# Replacing side chains in a nanobody against a STAS domain-containing protein

## The starting design

The starting design is a nanobody (VHH) modelled against a STAS domain-containing protein from Pseudoalteromonas.

Target sequence: MSECFKFPAELTIYEVQDVHTELIAFLAGKTEVALDLSLVEELDSAGIQLAIWLVNYCRNTGVQIGTLALSDLLTARLSLLNVALTDPTTSEP

Starting nanobody: EVQLVESGGGVVQPGRSLRLSCAASGFLFYWARMHWVRQAPGKGLEWIGNIERKGITSYNPSLKSLVTISRDDSTNTLYLQMNSLRAEDTAIYYCARSRRRGGEEIIAYWGKGTLVTVSS

The predicted pose of the binder on its target:
């Protein structure tokens, strides 16, 4: 079973530094993880940037995202910004 | 749904110690900043302190030598240890969770409270 990182309900400029620090520690030495953002209820542009960074970091370091759960809020915000977090392919530019 | 349920209150003699518990559910306790607040009869709310993840605490300066806040993330339980209790510590003790909204921290969720009576 892959380990799961669960995100706080508030993912904003006030949380992203702490969450980033914990994500780096969580990802160290792993080849596959689950990411649970399903409870995120408050989000700003810093939170979105953290989520984008995370997916790219996993892609670039070879960590497989086996499960990615998104809240309705996060799904809606990423659609508005034309961002797809669930695309594991290398077809993106 | 967020639920906070305090327990451990009751009648206790002056000079004794008491540990209150707060069972939390309906949210990710690990990420929450949790608070204890009390209200003595006929008085306003008095903030006791808070605790963040990894056990980082802050206390009301007037109370910090008398209280200790701790948390157990495996059981989603917040604790308040009170020592050398005095009659003036008689109050309803509330467990609370704050959240940040628009850069302001507010105490958004409250338990029902548990009554502590310090009496000989």
């Amino acid at each position: 079973m892959s380990e799961c990182f669960k995100f706080p309900a508030e993912l904003t400029i006030y949380e992203v530094q702490d969450v980033h620090t914990e994500l780096i520690a969580f990802l160290a030495g792993k080849t596959e993880v689950a990411l649970d953002l399903s409870l995120v209820e408050e989000l700003d542009s810093a939170g979105i940037q953290l989520a984008i960074w995370l997916v790219n970091y996993c892609r670039n370091t070879g960590v497989q995202i086996g499960t990615l759960a998104l809240s309705d809020l996060l799904t809606a915000r990423l659609s508005l910004l034309n961002v797809a977090l669930t695309d594991p392919t290398t077809s993106e530019p | 749904e967020v639920q906070l349920v305090e327990s451990g209150g009751g009648v206790v003699q002056p000079g004794r110690s008491l540990r209150l518990s707060c069972a939390a559910s309906g949210f990710l306790f690990y990420w929450a900043r949790m608070h204890w607040v009390r209200q003595a009869p006929g008085k306003g709310l008095e903030w006791i302190g808070n605790i963040e993840r990894k056990g980082i605490t802050s206390y009301n300066p007037s109370l910090k030598s008398l209280v200790t806040i701790s948390r157990d993330d495996s059981t989603n339980t917040l604790y308040l240890q009170m020592n050398s209790l005095r009659a003036e510590d008689t109050a309803i003790y509330y467990c609370a969770r704050s959240r940040r909204r628009g850069g302001e921290e507010i105490i958004a969720y409250w338990g029902k409270g548990t009554l502590v009576t310090v009496s000989s």

Residues are numbered sequentially along each chain, without an antibody numbering scheme. All structures and binding effects here are computed estimates that experiments would have to confirm.

The nanobody sets its three binding loops against a largely acidic surface. In CDR1, Trp31 lies against the target's Phe5, Pro8, Val19 and Glu22 and hydrogen bonds to the backbone of target Lys6. Nearby, Leu28 rests on target Lys6 and Leu39, while Tyr30 leans on target Glu22 and hydrogen bonds to it.

The other loops supply positive charge. In CDR2, Arg53 forms salt bridges with Asp18 and Glu22 on a target helix, and Lys54 also pairs with that Glu22. In CDR3, Arg97 pairs with target Glu10, and Arg99 with target Glu10, Glu41 and Glu42. Arg100 lies against target Tyr14 and pairs with Glu15.

Each round makes one or more replacements in the working design, the best nanobody so far, and is judged against it.

## Round 1: W31V and K54E

With W31V and K54E in place, the target is predicted to be engaged worse than by the working design. The variant cannot be placed reliably, so its contacts are unknown. Valine lacks the broad ring and hydrogen bond donor of Trp31, and glutamate puts a negative charge where Lys54 paired with target Glu22. Either could be responsible, and neither is kept.

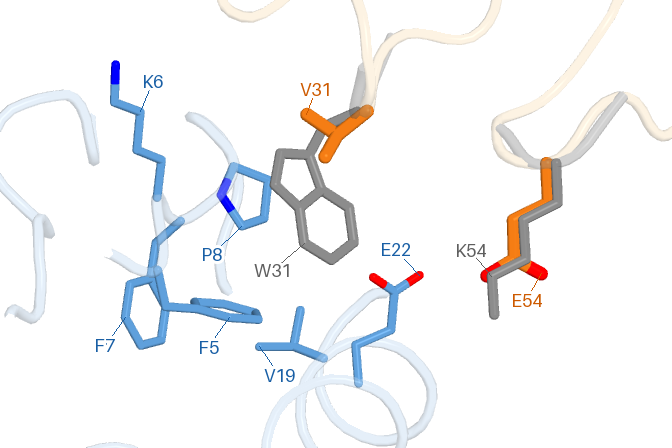
W31V and K54E laid onto the earlier design's pose, with old side chains in gray, new ones in orange and target residues, including Phe5, Pro8, Val19 and Glu22, in blue. Each close-up shows one of several predicted models, with close polar atoms joined by dashes; some don't hold up in repeat predictions, and the text doesn't count them.

## Round 2: S58N

The binder bearing S58N is expected to stick to the target about as well as the working design. Ser58 in CDR2 has no stable contact with the target, which may explain why another small polar residue is tolerated, although the variant's pose is uncertain. Serine stays.

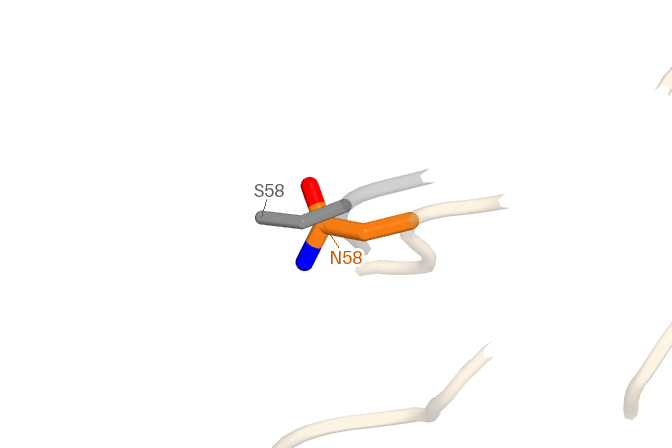
S58N, with no target residue close enough to be drawn.

## Round 3: W31H and K54Y

The bottom line on W31H and K54Y is poorer predicted binding. No dependable pose emerges. Histidine is aromatic but probably covers less of the target's nonpolar patch than tryptophan, and tyrosine cannot form the salt bridge to target Glu22. The two effects cannot be separated, and both replacements are dropped.

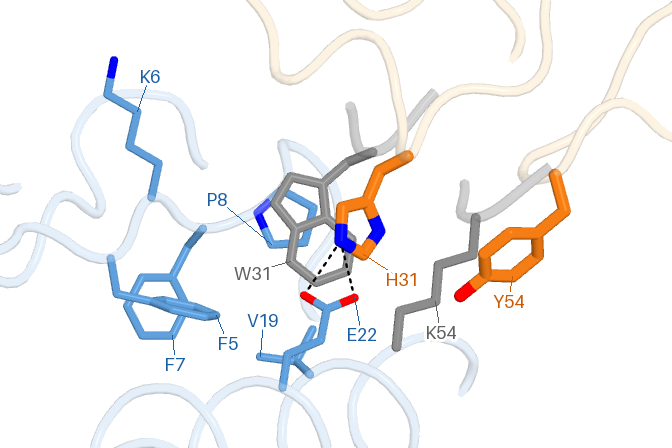
W31H and K54Y beside target Phe5, Lys6, Phe7, Pro8, Val19 and Glu22.

## Round 4: Y30E

With Y30E in place, the modelled nanobody engages the target less well than the working design does. Tyr30 offers target Glu22 both a ring surface and a hydrogen bond. Where the new glutamate sits is unclear, but losing those contacts and bringing like charges together are plausible costs. Tyr30 is retained.

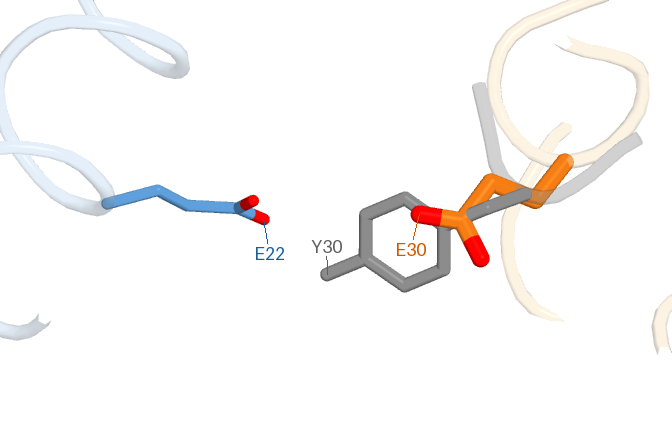
Y30E beside target Glu22.

## Round 5: F29L and R100H

The binder bearing F29L and R100H is predicted to stick far better than the working design. Neither phenylalanine nor leucine at CDR1 position 29 makes a lasting target contact. In CDR3, His100 still lies against target Tyr14 but gives up the arginine's salt bridge to Glu15. The bridge between binder Lys54 and target Glu22 also disappears.

These contacts do not explain so large a gain. A compact ring may suit Tyr14 better than a long charged chain, or Leu29 may help CDR1 settle, but this round cannot divide the credit. Both replacements enter the working design.

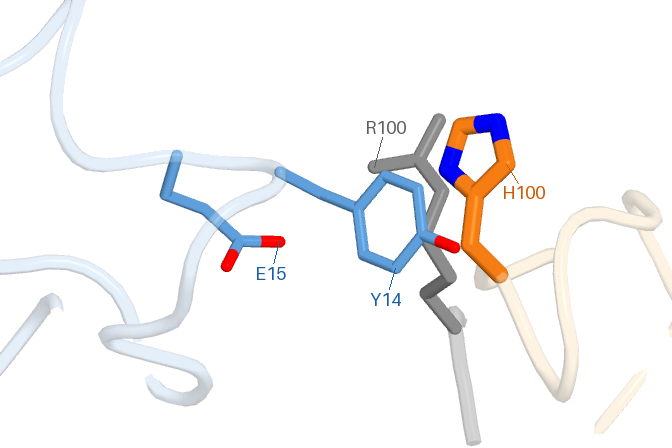
R100H beside target Tyr14 and Glu15.

## Round 6: G103A

For G103A, the computed verdict is essentially unchanged binding. Gly103 in CDR3 hydrogen bonds to target Tyr14 through its backbone, and alanine does the same. Binder Gly102 gains a backbone hydrogen bond to Tyr14 as well, without evident benefit. Gly103 stays.

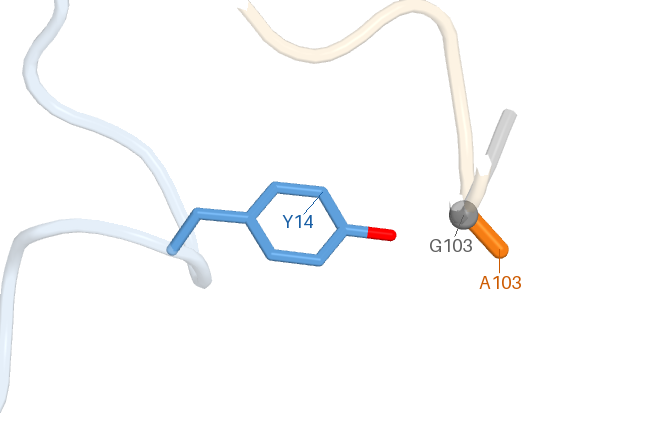
G103A beside target Tyr14.

## Round 7: Y30K and H100R

With Y30K and H100R in place, predicted engagement falls far below that of the working design. Lys30 makes a salt bridge to target Glu22 in place of the tyrosine's packing and hydrogen bond. Arg100 rests on target Tyr14 without recovering its earlier bridge to Glu15. Added positive charge thus seems a poor substitute for ring contacts at one or both sites, even on an acidic surface. Neither replacement is kept.

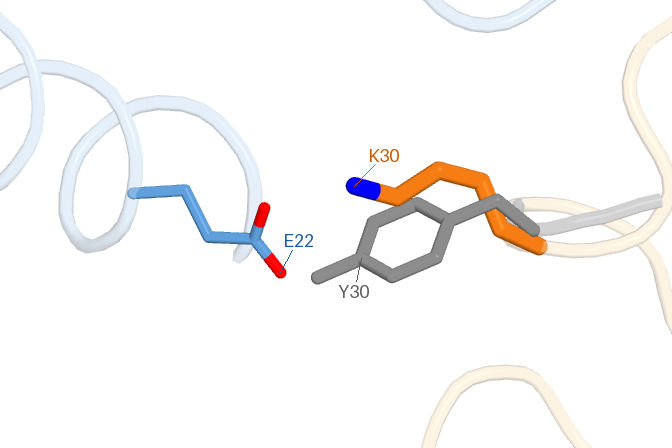
Y30K beside target Glu22.

## Round 8: R97K and R99K

The binder bearing R97K and R99K is expected to hold the target better than the working design. Lys97 preserves the salt bridge to target Glu10. Lys99 still lies against Glu10 and pairs with target Glu42, though it loses the arginine's bridge to Glu10.

Lysine carries the same charge in a smaller end group, which may fit more easily among these loop glutamates. No new contact accounts for the gain, and neither replacement is tested alone. Both are carried forward.

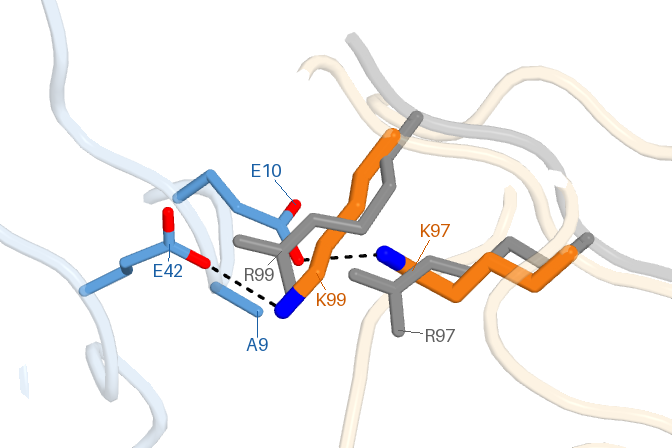
R97K and R99K beside target Ala9, Glu10 and Glu42.

## Round 9: F27M

The bottom line on F27M is little change in predicted binding. Phe27 in CDR1 only grazes target Ala9 and Leu39, and methionine grazes Leu39 alone. Neighbouring Leu28 loses its packing against Leu39 at no apparent cost, suggesting that this edge of the interface has some slack. Phe27 remains.

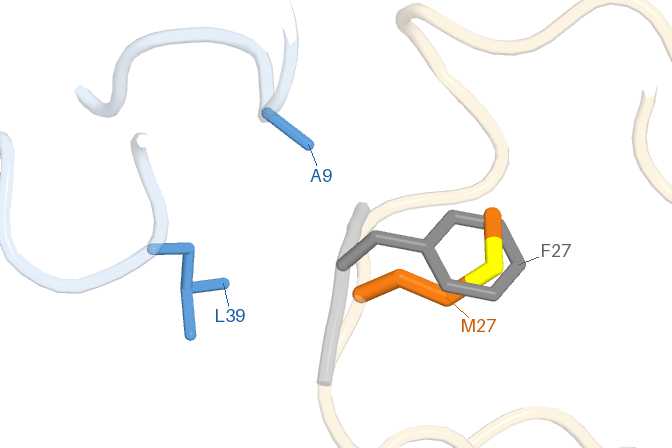
F27M beside target Ala9 and Leu39.

## Round 10: G26R

With G26R in place, the target is engaged about as well as by the working design, according to the prediction. Glycine at this CDR1 position just brushes target Leu39, and arginine does no more despite its length and charge. The replacement is not adopted.

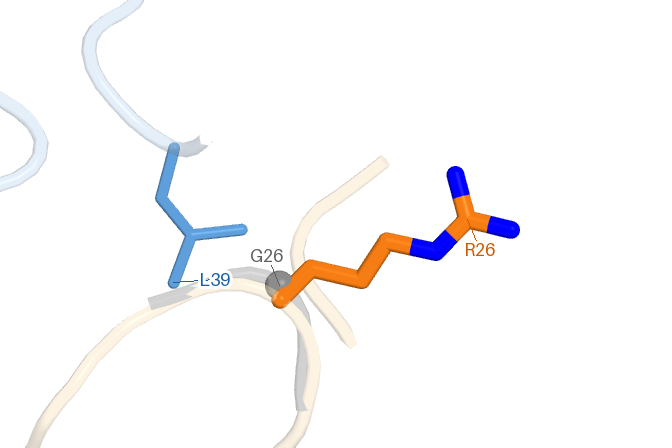
G26R beside target Leu39.

## Round 11: H100A and Y109H

The binder bearing H100A and Y109H is computed to stick worse than the working design. Ala100 still touches target Tyr14, and binder Gly102 gains a backbone hydrogen bond to that residue. At CDR3 position 109, neither side chain makes a consistent target contact in this comparison. A methyl group offers Tyr14 less surface than a histidine ring, which could explain the loss, but Y109H may contribute too. Both are discarded.

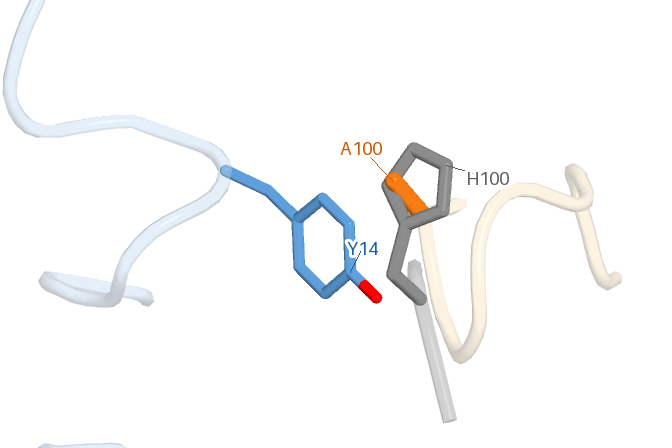
H100A beside target Tyr14.

## Round 12: R53Y

For R53Y, the result is improved predicted binding. Arg53 in CDR2 lies against target Asp18 and forms salt bridges with Asp18 and Glu22. Tyr53 instead packs against both residues and hydrogen bonds to Glu22.

Exposed salt bridges often yield little net energy, because both charges must shed water to meet. A tyrosine may cover this helix more effectively while still giving the carboxylate a hydrogen bond partner. Here the gain belongs to a single replacement, and Tyr53 joins the working design.

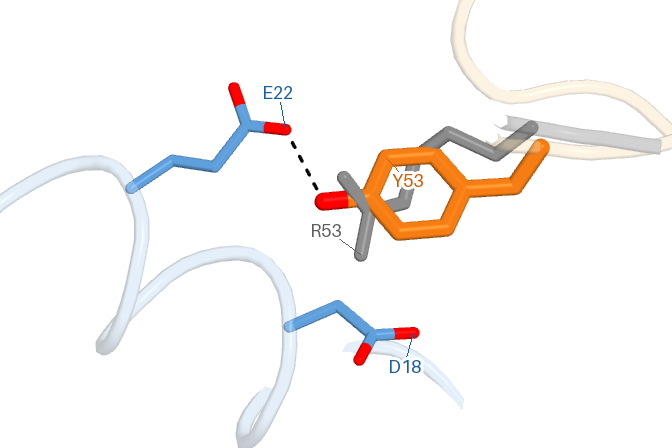
R53Y beside target Asp18 and Glu22.

## Round 13: L28G

With L28G in place, modelled engagement is weaker than with the working design. Leu28 rests against target Lys6 and Leu39, whereas glycine scarcely reaches Leu39. Removing the side chain probably costs nonpolar contact and may also loosen CDR1. Since the Leu39 packing is lost harmlessly in round 9, the Lys6 contact or the loop's shape may matter more. Leu28 stays.

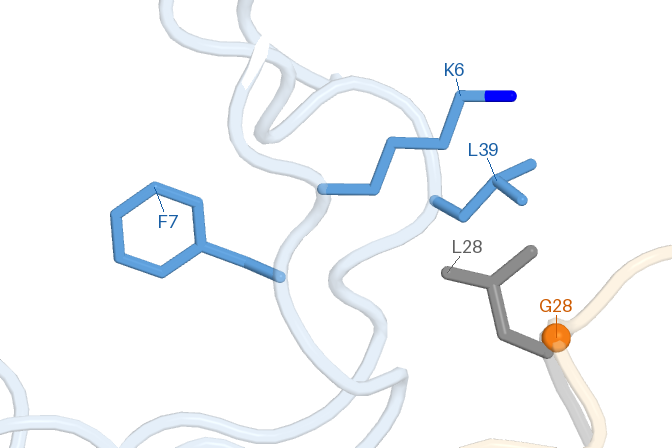
L28G beside target Lys6, Phe7 and Leu39.

## Round 14: Y53R and H100R

The binder bearing Y53R and H100R is predicted to stick far worse than the working design. Arg53 pairs with target Asp18 but loses the tyrosine's packing on the helix and its hydrogen bond to Glu22. Arg100 remains against target Tyr14. The result agrees with round 12, and its size suggests that arginine at position 100 adds a penalty of its own, although that is not isolated. Tyr53 and His100 are retained.

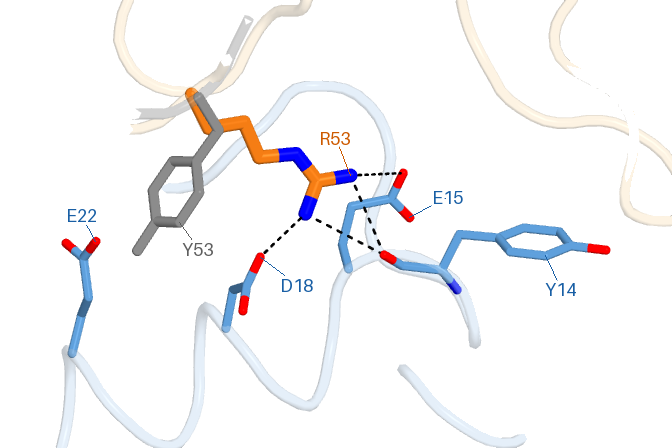
Y53R with target Tyr14, Glu15, Asp18 and Glu22.

## Round 15: G26M and G103W

The bottom line on G26M and G103W is that computed binding stays about the same. Met26, like glycine, only skims target Leu39. Trp103 loses the backbone hydrogen bond to target Tyr14 and makes only glancing contact with it. Binder Gly102 gains such a bond, perhaps compensating. The added bulk finds no substantial contact, and neither replacement is kept.

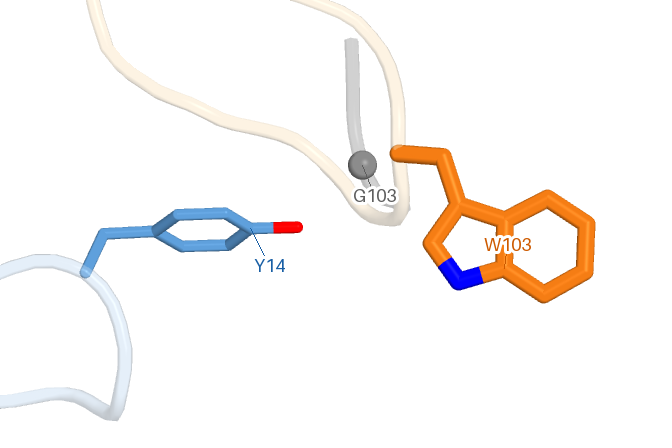
G103W beside target Tyr14.

## Round 16: Y53H and H100Y

With Y53H and H100Y in place, the target is expected to be engaged worse than by the working design. His53 keeps contact with target Asp18 but loses both the packing and the hydrogen bond at Glu22, plausibly because it is shorter than tyrosine. Tyr100 lies against target Tyr14 as histidine does. The lost Glu22 contacts are the visible difference, though a poorer fit at position 100 cannot be excluded. The working design is unchanged.

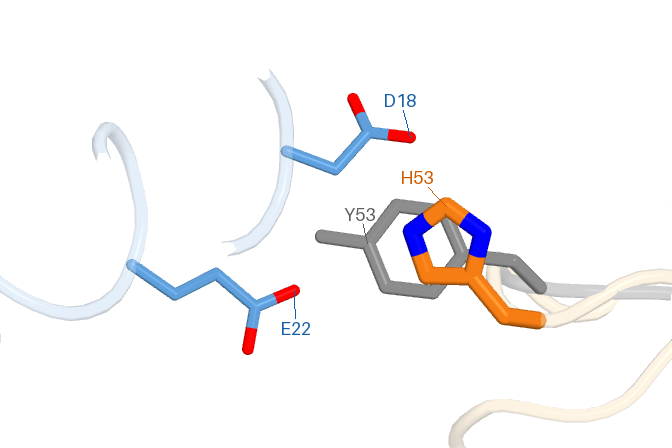
Y53H beside target Asp18 and Glu22.

## Round 17: G26R and G102Y

The binder bearing G26R and G102Y is predicted to stick about as well as the working design. Arg26 again only brushes target Leu39, and neither glycine nor tyrosine at CDR3 position 102 holds a steady contact here. Both sites appear to accept large side chains without profiting from them, and the glycines stay.

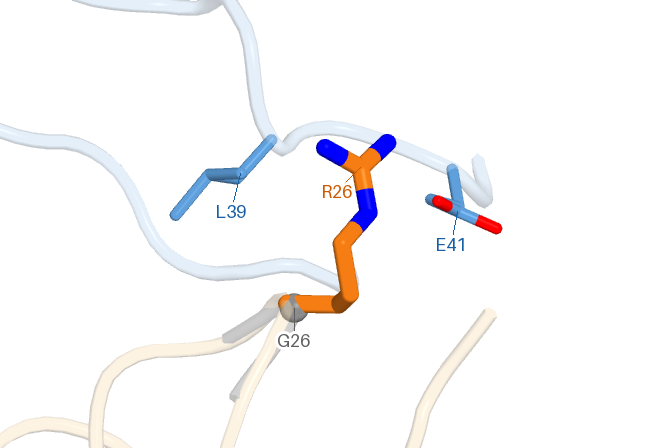
G26R beside target Leu39 and Glu41.

## The final design

The best design overall carries F29L, R53Y, R97K, R99K and R100H. It is predicted to bind far better than the starting nanobody, and its interface is modelled with confidence.

Final nanobody: EVQLVESGGGVVQPGRSLRLSCAASGFLLYWARMHWVRQAPGKGLEWIGNIEYKGITSYNPSLKSLVTISRDDSTNTLYLQMNSLRAEDTAIYYCAKSKHRGGEEIIAYWGKGTLVTVSS

In this complex, binder Trp31 also reaches target Asp18, and binder Tyr109 hydrogen bonds to target Glu41.

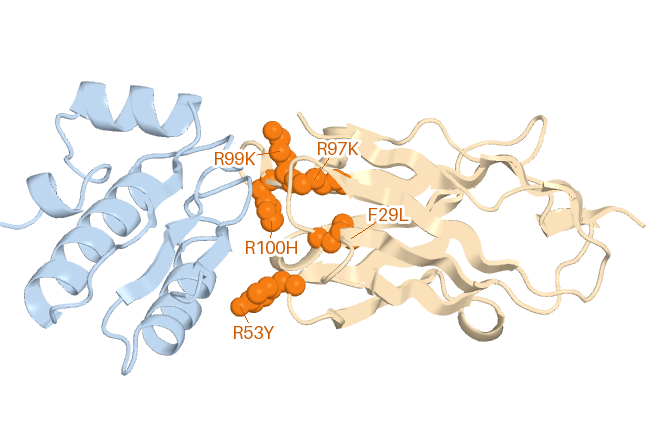
The whole final complex, with the target in pale blue, the binder in pale orange and side chains that differ from the start as orange spheres.

## What this target wants from a binder

The predictions favor aromatic contact over much of this acidic site. Binder Trp31 covers the patch around target Phe5, Pro8 and Val19, with Leu28 supplying nonpolar bulk against target Lys6 and Leu39. Tyrosines at binder positions 30 and 53 combine packing with hydrogen bonds to target Glu22. Single replacements support the choices at positions 28, 30 and 53, while the case for Trp31 rests on its contacts and on paired changes.

In CDR3, the favored combination is histidine at position 100 against target Tyr14, with lysines at 97 and 99 facing target Glu10 and Glu42. These preferences also come from paired replacements, and His100 arrives together with Leu29. The loop's hydrogen bond to Tyr14 comes from its backbone, and the replacements tried at binder positions 26, 27, 58, 102 and 103 make little predicted difference.

The predictions argue against stripping the side chain from Leu28, placing an acid at position 30 or returning to arginine at 53. Variants that shrink Trp31 or replace His100 also fare worse, with the largest losses in those that restore Arg100. Positive charge appears most useful opposite the target's loop glutamates, while its helix is better served by rings that can both pack and hydrogen bond.